User: The target is an HTH cro/C1-type domain-containing protein from Paenibacillaceae: MIMKFGAIMQACRERAGLSQEQMAERLHRTQSCISKIEKDKKVPDMSTFLLWVEATGAKDVAVAFLCGMDGISIMQNVMQFVGG

The starting nanobody, numbered sequentially along its chain, is: EVQLVESGGGLVQAGESLRLSCAASGSTDNIDLWGWYRQPPGKQREGVAAIGFLGTTSYAESVKGRFAISKANAKNTVYLQMNSLRPEDTAVYYCKVSRRSRDYWGQGTQVTVSS

Modelled complex:
């Protein structure tokens, strides 16, 4: 079972009010890399995912992921704040 | 508000080491990300290293293997250990914190590496 985190990661970035370029700058990546990750065209390694969550201040996602919540449950939680 | 004070800069010779410190005060709960940036003479400010609230680190390619970022949570302080310094590392180094998606910057500390 492959979890698709691109949408969750995009929601975290948008909730934080960051552009893809700002995200890239914080993670020492290119904007193209950020875009590919968000579209599930590139799979982030664990450190990239964790730093992304940290950089966007998404402590709720970090706790949920480390506690083994599935991606659907995490997305519903994130979308609740974005949809506000 | 978060206030940042950088220290540890100075003049060193190529190949030497320096350790920068950045002490945060004020509203320091829930800091998400600590970062070190630098602005070389006549160039735009660029990212150097970052460390998140879980301890995950990231580095600019130009400093990987030479620089190490760390933090002491009890002291609200982040460090940048800079080893094997080169003249191109000469820059004003800035500390940045992100708290609740807001960025706070220090005033900068000068690092000069002579050949």
């Amino acid at each position: 079972m492959i979890m698709k985190f691109g949408a969750i990661m995009q929601a975290c970035r948008e909730r934080a009010g960051l552009s893809q370029e700002q995200m890239a700058e914080r993670l020492h990546r290119t904007q193209s890399c950020i875009s590919k990750i968000e579209k599930d065209k590139k799979v982030p390694d664990m450190s990239t995912f964790l730093l992304w969550v940290e950089a966007t201040g998404a402590k709720d996602v970090a706790v949920a992921f480390l506690c083994g919540m599935d991606g659907i449950s995490i997305m519903q939680n994130v979308m609740q704040f974005v949809g506000g | 508000e978060v206030q940042l004070v950088e220290s540890g800069g100075g003049l060193v010779q190529a190949g030497e080491s320096l350790r920068l410190s950045c002490a945060a005060s004020g509203s320091t709960d829930n800091i998400d990300l600590w970062g070190w940036y630098r602005q070389p003479p006549g160039k735009q400010r660029e990212g150097v290293a970052a460390i998140g609230f879980l301890g995950t680190t990231s580095y600019a390619e130009s400093v990987k293997g030479r620089f190490a970022i760390s933090k002491a949570n009890a002291k609200n302080t982040v460090y940048l250990q800079m080893n094997s310094l080169r003249p191109e590392d000469t820059a004003v180094y800035y500390c940045k914190v992100s708290r609740r998606s807001r960025d706070y910057w220090g005033q900068g500390t000068q690092v000069t590496v002579s050949s």

Advisor: All structures and outcomes here are computed predictions, untested by experiment.

User: What does Asp103Met do in the binder's CDR3, where the aspartate forms a salt bridge with target Arg26?

Advisor: It gives a predicted loss, with no reliable placement of the binder. Methionine probably leaves Arg26 without an acidic partner.

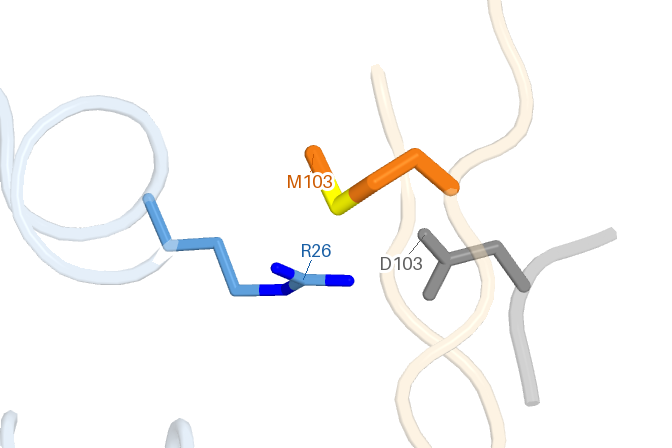
Asp103Met beside target Arg26, with the old side chain gray, the new one orange and target residues blue. Dashes in these pictures mark polar contacts in a single prediction; the discussion ignores those that don't recur across predictions.

User: Binder Gly52, in CDR2, grazes target Leu51 and Glu54. What about Gly52Asn?

Advisor: A loss is predicted, and the binding position becomes uncertain. There may be little room for a side chain against this target helix.

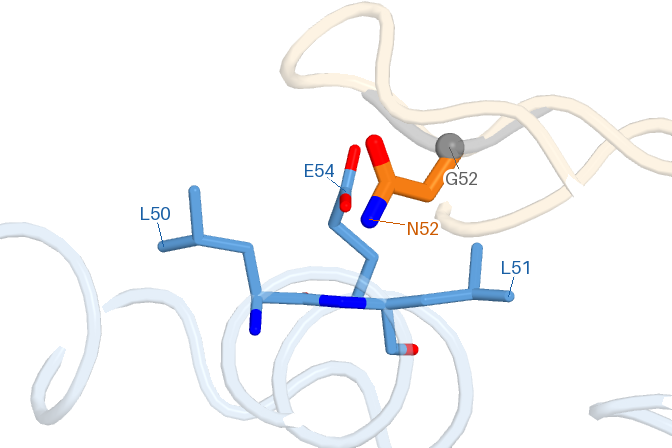
Gly52Asn, overlaid on the parent's pose, near target Leu50, Leu51 and Glu54.

User: Binder Thr56, also in CDR2, rests against target Ser47, Leu50 and Leu51 and hydrogen-bonds to Glu54. How does Thr56Tyr fare?

Advisor: The result is a predicted loss, without a dependable complex. The ring may be too bulky here.

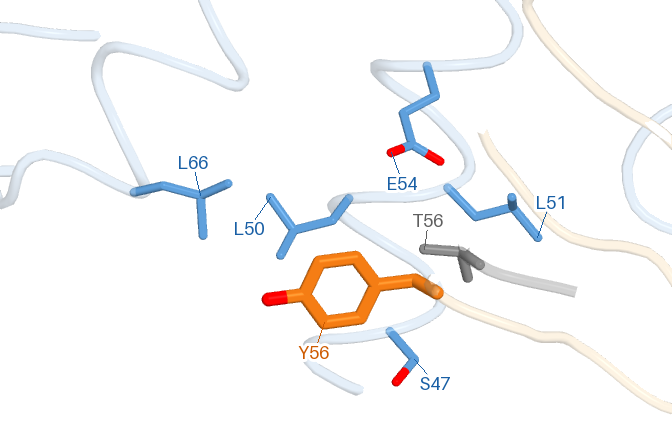
Thr56Tyr with target Ser47, Leu50, Leu51, Glu54 and Leu66.

User: And Thr56Gln, at the same site?

Advisor: Another predicted loss, with the docking unresolved. Glutamine can hydrogen-bond, but its longer reach may not suit target Glu54.

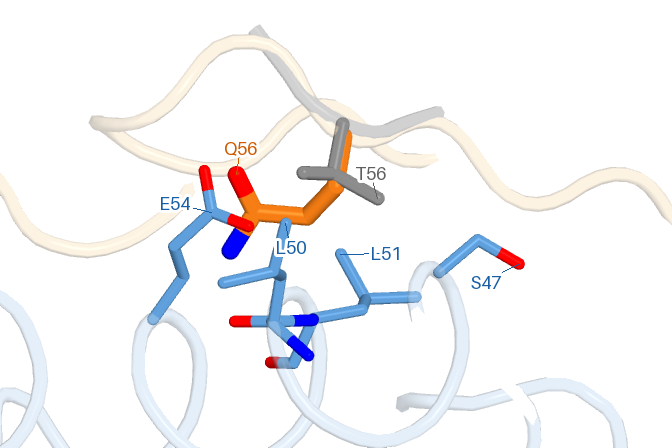
Thr56Gln, overlaid on the parent's pose, near target Ser47, Leu50, Leu51 and Glu54.

User: What about Thr56Ile?

Advisor: This too is a predicted loss with no clear placement. Isoleucine branches like threonine but is larger and lacks the hydroxyl, suggesting that the site favors a compact hydrogen-bond donor.

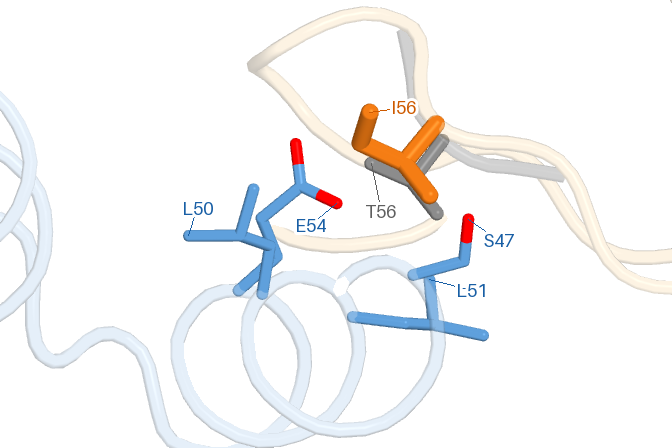
Thr56Ile with target Ser47, Leu50, Leu51 and Glu54.

User: Binder Asp32, in CDR1, touches target Gly57 and forms a salt bridge with Lys59. What does Asp32His do?

Advisor: It brings a large predicted gain and enters the parent sequence. Histidine gives up the salt bridge, stays against Gly57 and hydrogen-bonds to the backbone of target Glu54 and Gly57. Its ring nitrogens probably suit the exposed backbone where the helix ends.

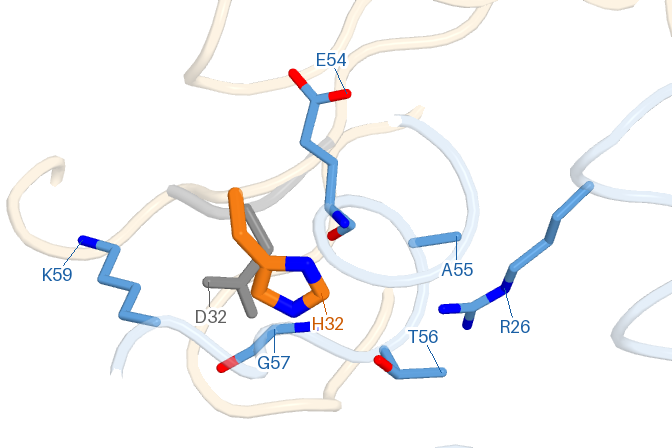
Asp32His with target Arg26, Glu54, Ala55, Thr56, Gly57 and Lys59.

User: Binder Phe53, in CDR2, lies against target Glu54, Lys59 and Ala62, and its backbone hydrogen-bonds to Glu54. What happens with Phe53Tyr?

Advisor: The predicted loss is large. Tyrosine keeps the other contacts but loses Ala62, and a backbone hydrogen bond between binder Thr56 and target Glu54, present in the parent, disappears. The added hydroxyl may unseat the ring and shift the loop.

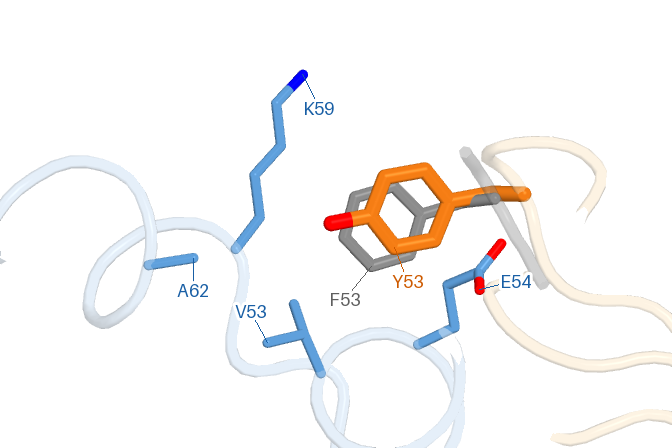
Phe53Tyr with target Val53, Glu54, Lys59 and Ala62.

User: Binder Ser58, in CDR2, hydrogen-bonds to target His28 and the backbone of Leu27. How does Ser58Gly compare?

Advisor: It produces a large predicted loss and no trustworthy binding arrangement. Removing the hydroxyl likely releases an anchor on the target.

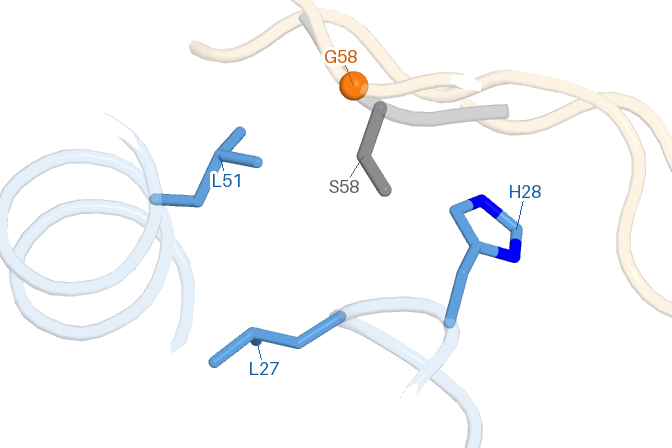
Ser58Gly with target Leu27, His28 and Leu51.

User: And Ser58Glu in place of that serine?

Advisor: Again, a large predicted loss. Glutamate leans on target His28 and Leu51 but makes neither hydrogen bond. Serine's short hydroxyl side chain seems to be what fits.

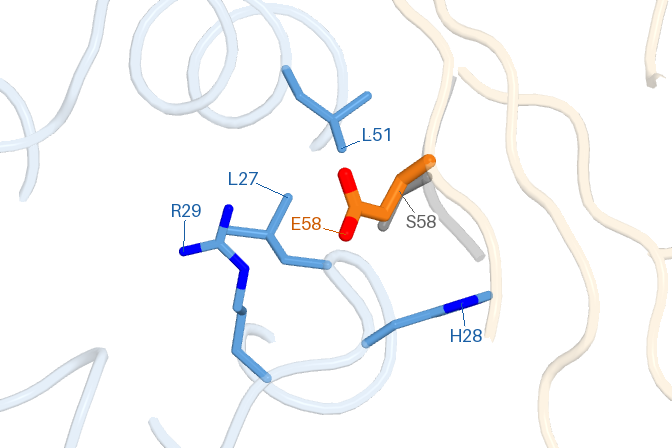
Ser58Glu with target Leu27, His28, Arg29 and Leu51.

User: Binder Asp103 still pairs with target Arg26. What does Asp103Tyr do?

Advisor: A large loss is predicted, with the binder's location in doubt. Like methionine, tyrosine removes the only salt bridge Arg26 has with this parent, which likely explains both results.

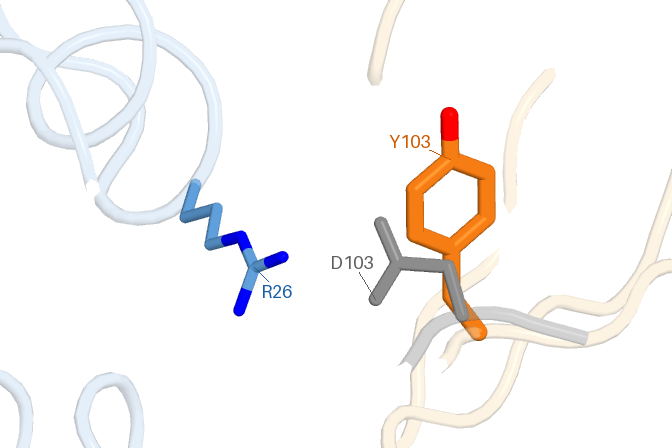
Asp103Tyr beside target Arg26.

User: What about Phe53Leu, replacing the ring against target Glu54, Lys59 and Ala62?

Advisor: That is a large predicted loss, and no convincing complex emerges. Leucine is hydrophobic but probably cannot cover the surface as a flat ring does.

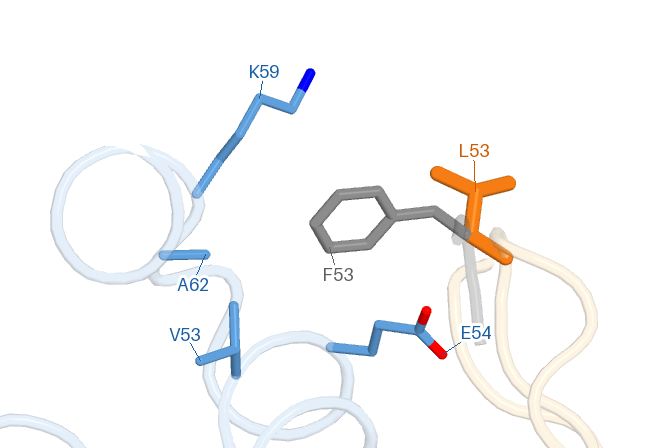
Phe53Leu with target Val53, Glu54, Lys59 and Ala62.

User: Binder Ser98, in CDR3, only brushes target Arg26. How does Ser98Asp fare?

Advisor: It yields a predicted gain and joins His32 in the parent sequence. Asp98 forms a salt bridge with Arg26. This second acidic partner may also offset the positive charge of binder Lys96, close to that arginine.

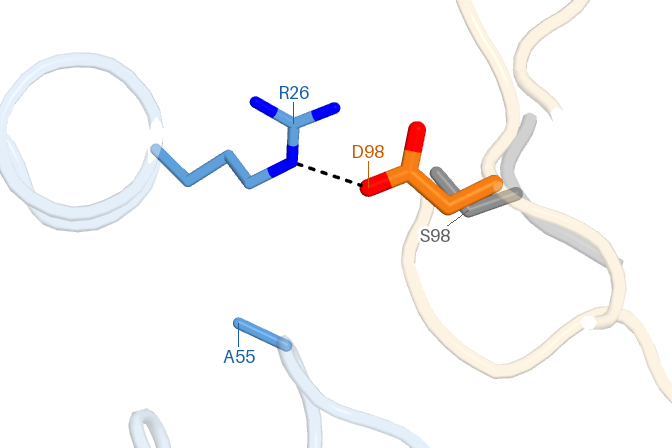
Ser98Asp with target Arg26 and Ala55.

User: What does Phe53Met do at the site touching target Glu54, Lys59 and Ala62?

Advisor: It causes a large predicted loss and leaves the docking uncertain. With tyrosine and leucine also faring poorly, the site appears to favor a flat, wholly nonpolar ring.

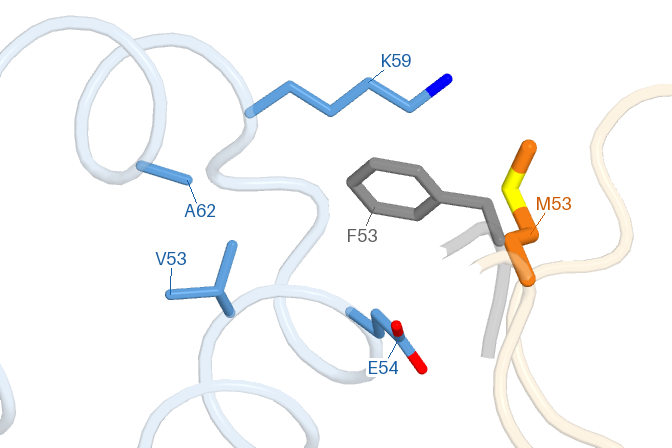
Phe53Met with target Val53, Glu54, Lys59 and Ala62.

User: Binder His32 hydrogen-bonds to the backbone of target Glu54 and Gly57. What about His32Phe?

Advisor: The outcome is a large predicted loss, with no reliable placement. Phenylalanine keeps a ring but cannot make those bonds, so histidine's nitrogens probably matter.

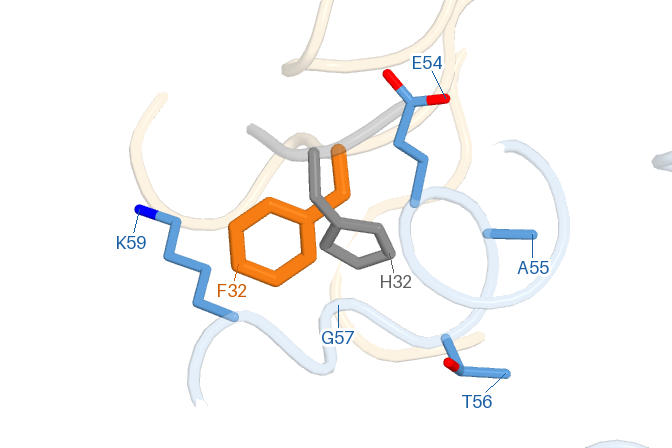
His32Phe with target Glu54, Ala55, Thr56, Gly57 and Lys59.

User: This trial combines His32Tyr, Gly55Asn and Thr56Lys. Binder His32 bonds to the target backbone, Gly55 bonds through its own backbone to target Glu54, and Thr56 bonds to Glu54 while touching Ser47, Leu50 and Leu51. What happens?

Advisor: Together they give a large predicted loss and no dependable complex. All three enlarge residues around target Glu54 and may disturb its hydrogen bonds, but no single substitution can be blamed.

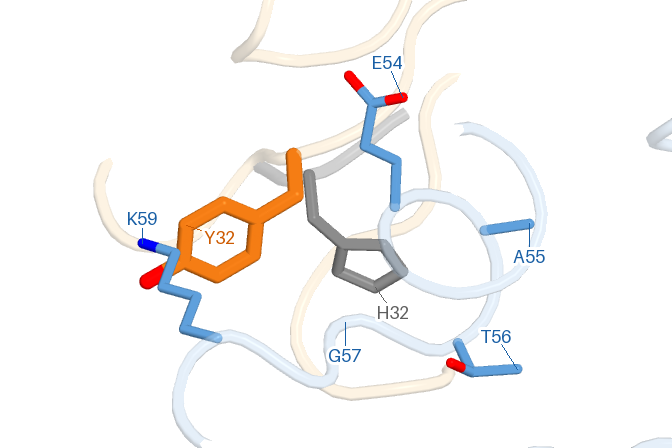
His32Tyr, overlaid on the parent's pose, near target Glu54, Ala55, Thr56, Gly57 and Lys59.

User: What about Leu33Phe, Arg99Ser and Asp103Val together? Binder Leu33, in CDR1, touches target Arg26 and Ala55; Arg99, in CDR3, has no consistent contact; and Asp103 pairs with Arg26.

Advisor: The combination gives a predicted gain, and all three enter the parent sequence. Phe33 keeps leucine's contacts and also reaches target Leu51 and Glu54, while binder Ser58 now touches Leu51. Ser99 has no consistent contact either, and Val103 only skims Arg26.

Broader packing may help, though no substitution's share is isolated. Asp98 now pairs with Arg26, which may explain why Asp103 can go here, unlike in the methionine and tyrosine trials.

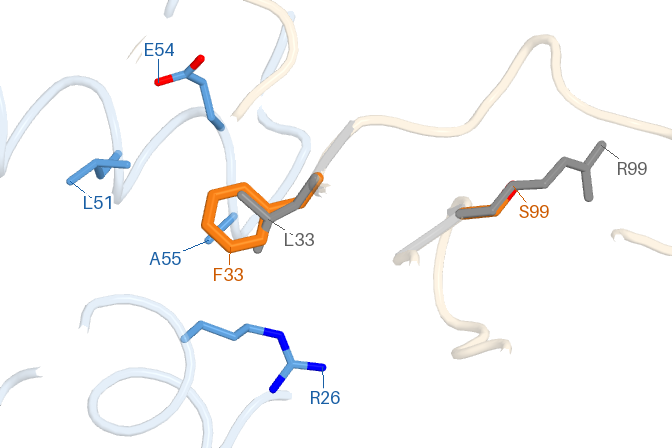
Leu33Phe and Arg99Ser with target Arg26, Leu51, Glu54 and Ala55.

User: Which design is best overall?

Advisor: The one carrying Asp32His, Leu33Phe, Ser98Asp, Arg99Ser and Asp103Val, a large predicted gain over the start with a confidently modelled interface: EVQLVESGGGLVQAGESLRLSCAASGSTDNIHFWGWYRQPPGKQREGVAAIGFLGTTSYAESVKGRFAISKANAKNTVYLQMNSLRPEDTAVYYCKVDSRSRVYWGQGTQVTVSS

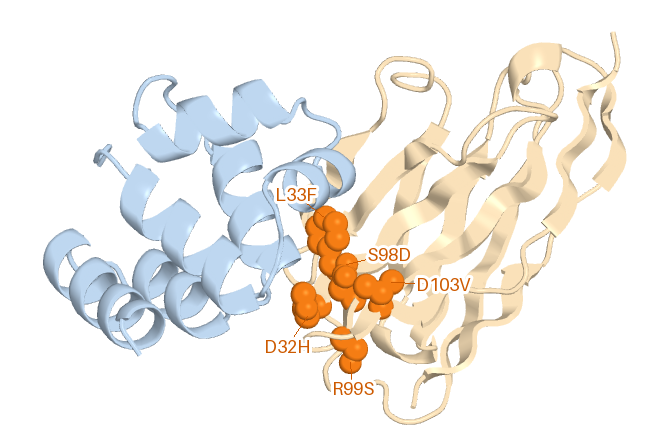
The final complex, with the target pale blue, the binder pale orange and side chains that differ from the start as orange spheres.

User: What does this target want from a binder?

Advisor: The predictions favor hydrogen bonds centered on target Glu54, made by the backbone of binder residues 53 to 56 and the side chain of Thr56. Around them, they favor histidine at binder position 32 for the target's exposed backbone, phenylalanine at 53 for Lys59 and Ala62, and serine at 58 for Leu27 and His28.

Target Arg26 appears to need an acidic partner, supplied by binder Asp98, and Phe33 adds packing there, though it is tested only in combination. Target Glu25 pairs with binder Tyr37 and Lys96, neither of which is varied.

The predictions argue against enlarging binder Gly52 or Thr56, replacing Phe53 or Ser58, putting a nonpolar ring at 32, or leaving target Arg26 without a nearby negative charge.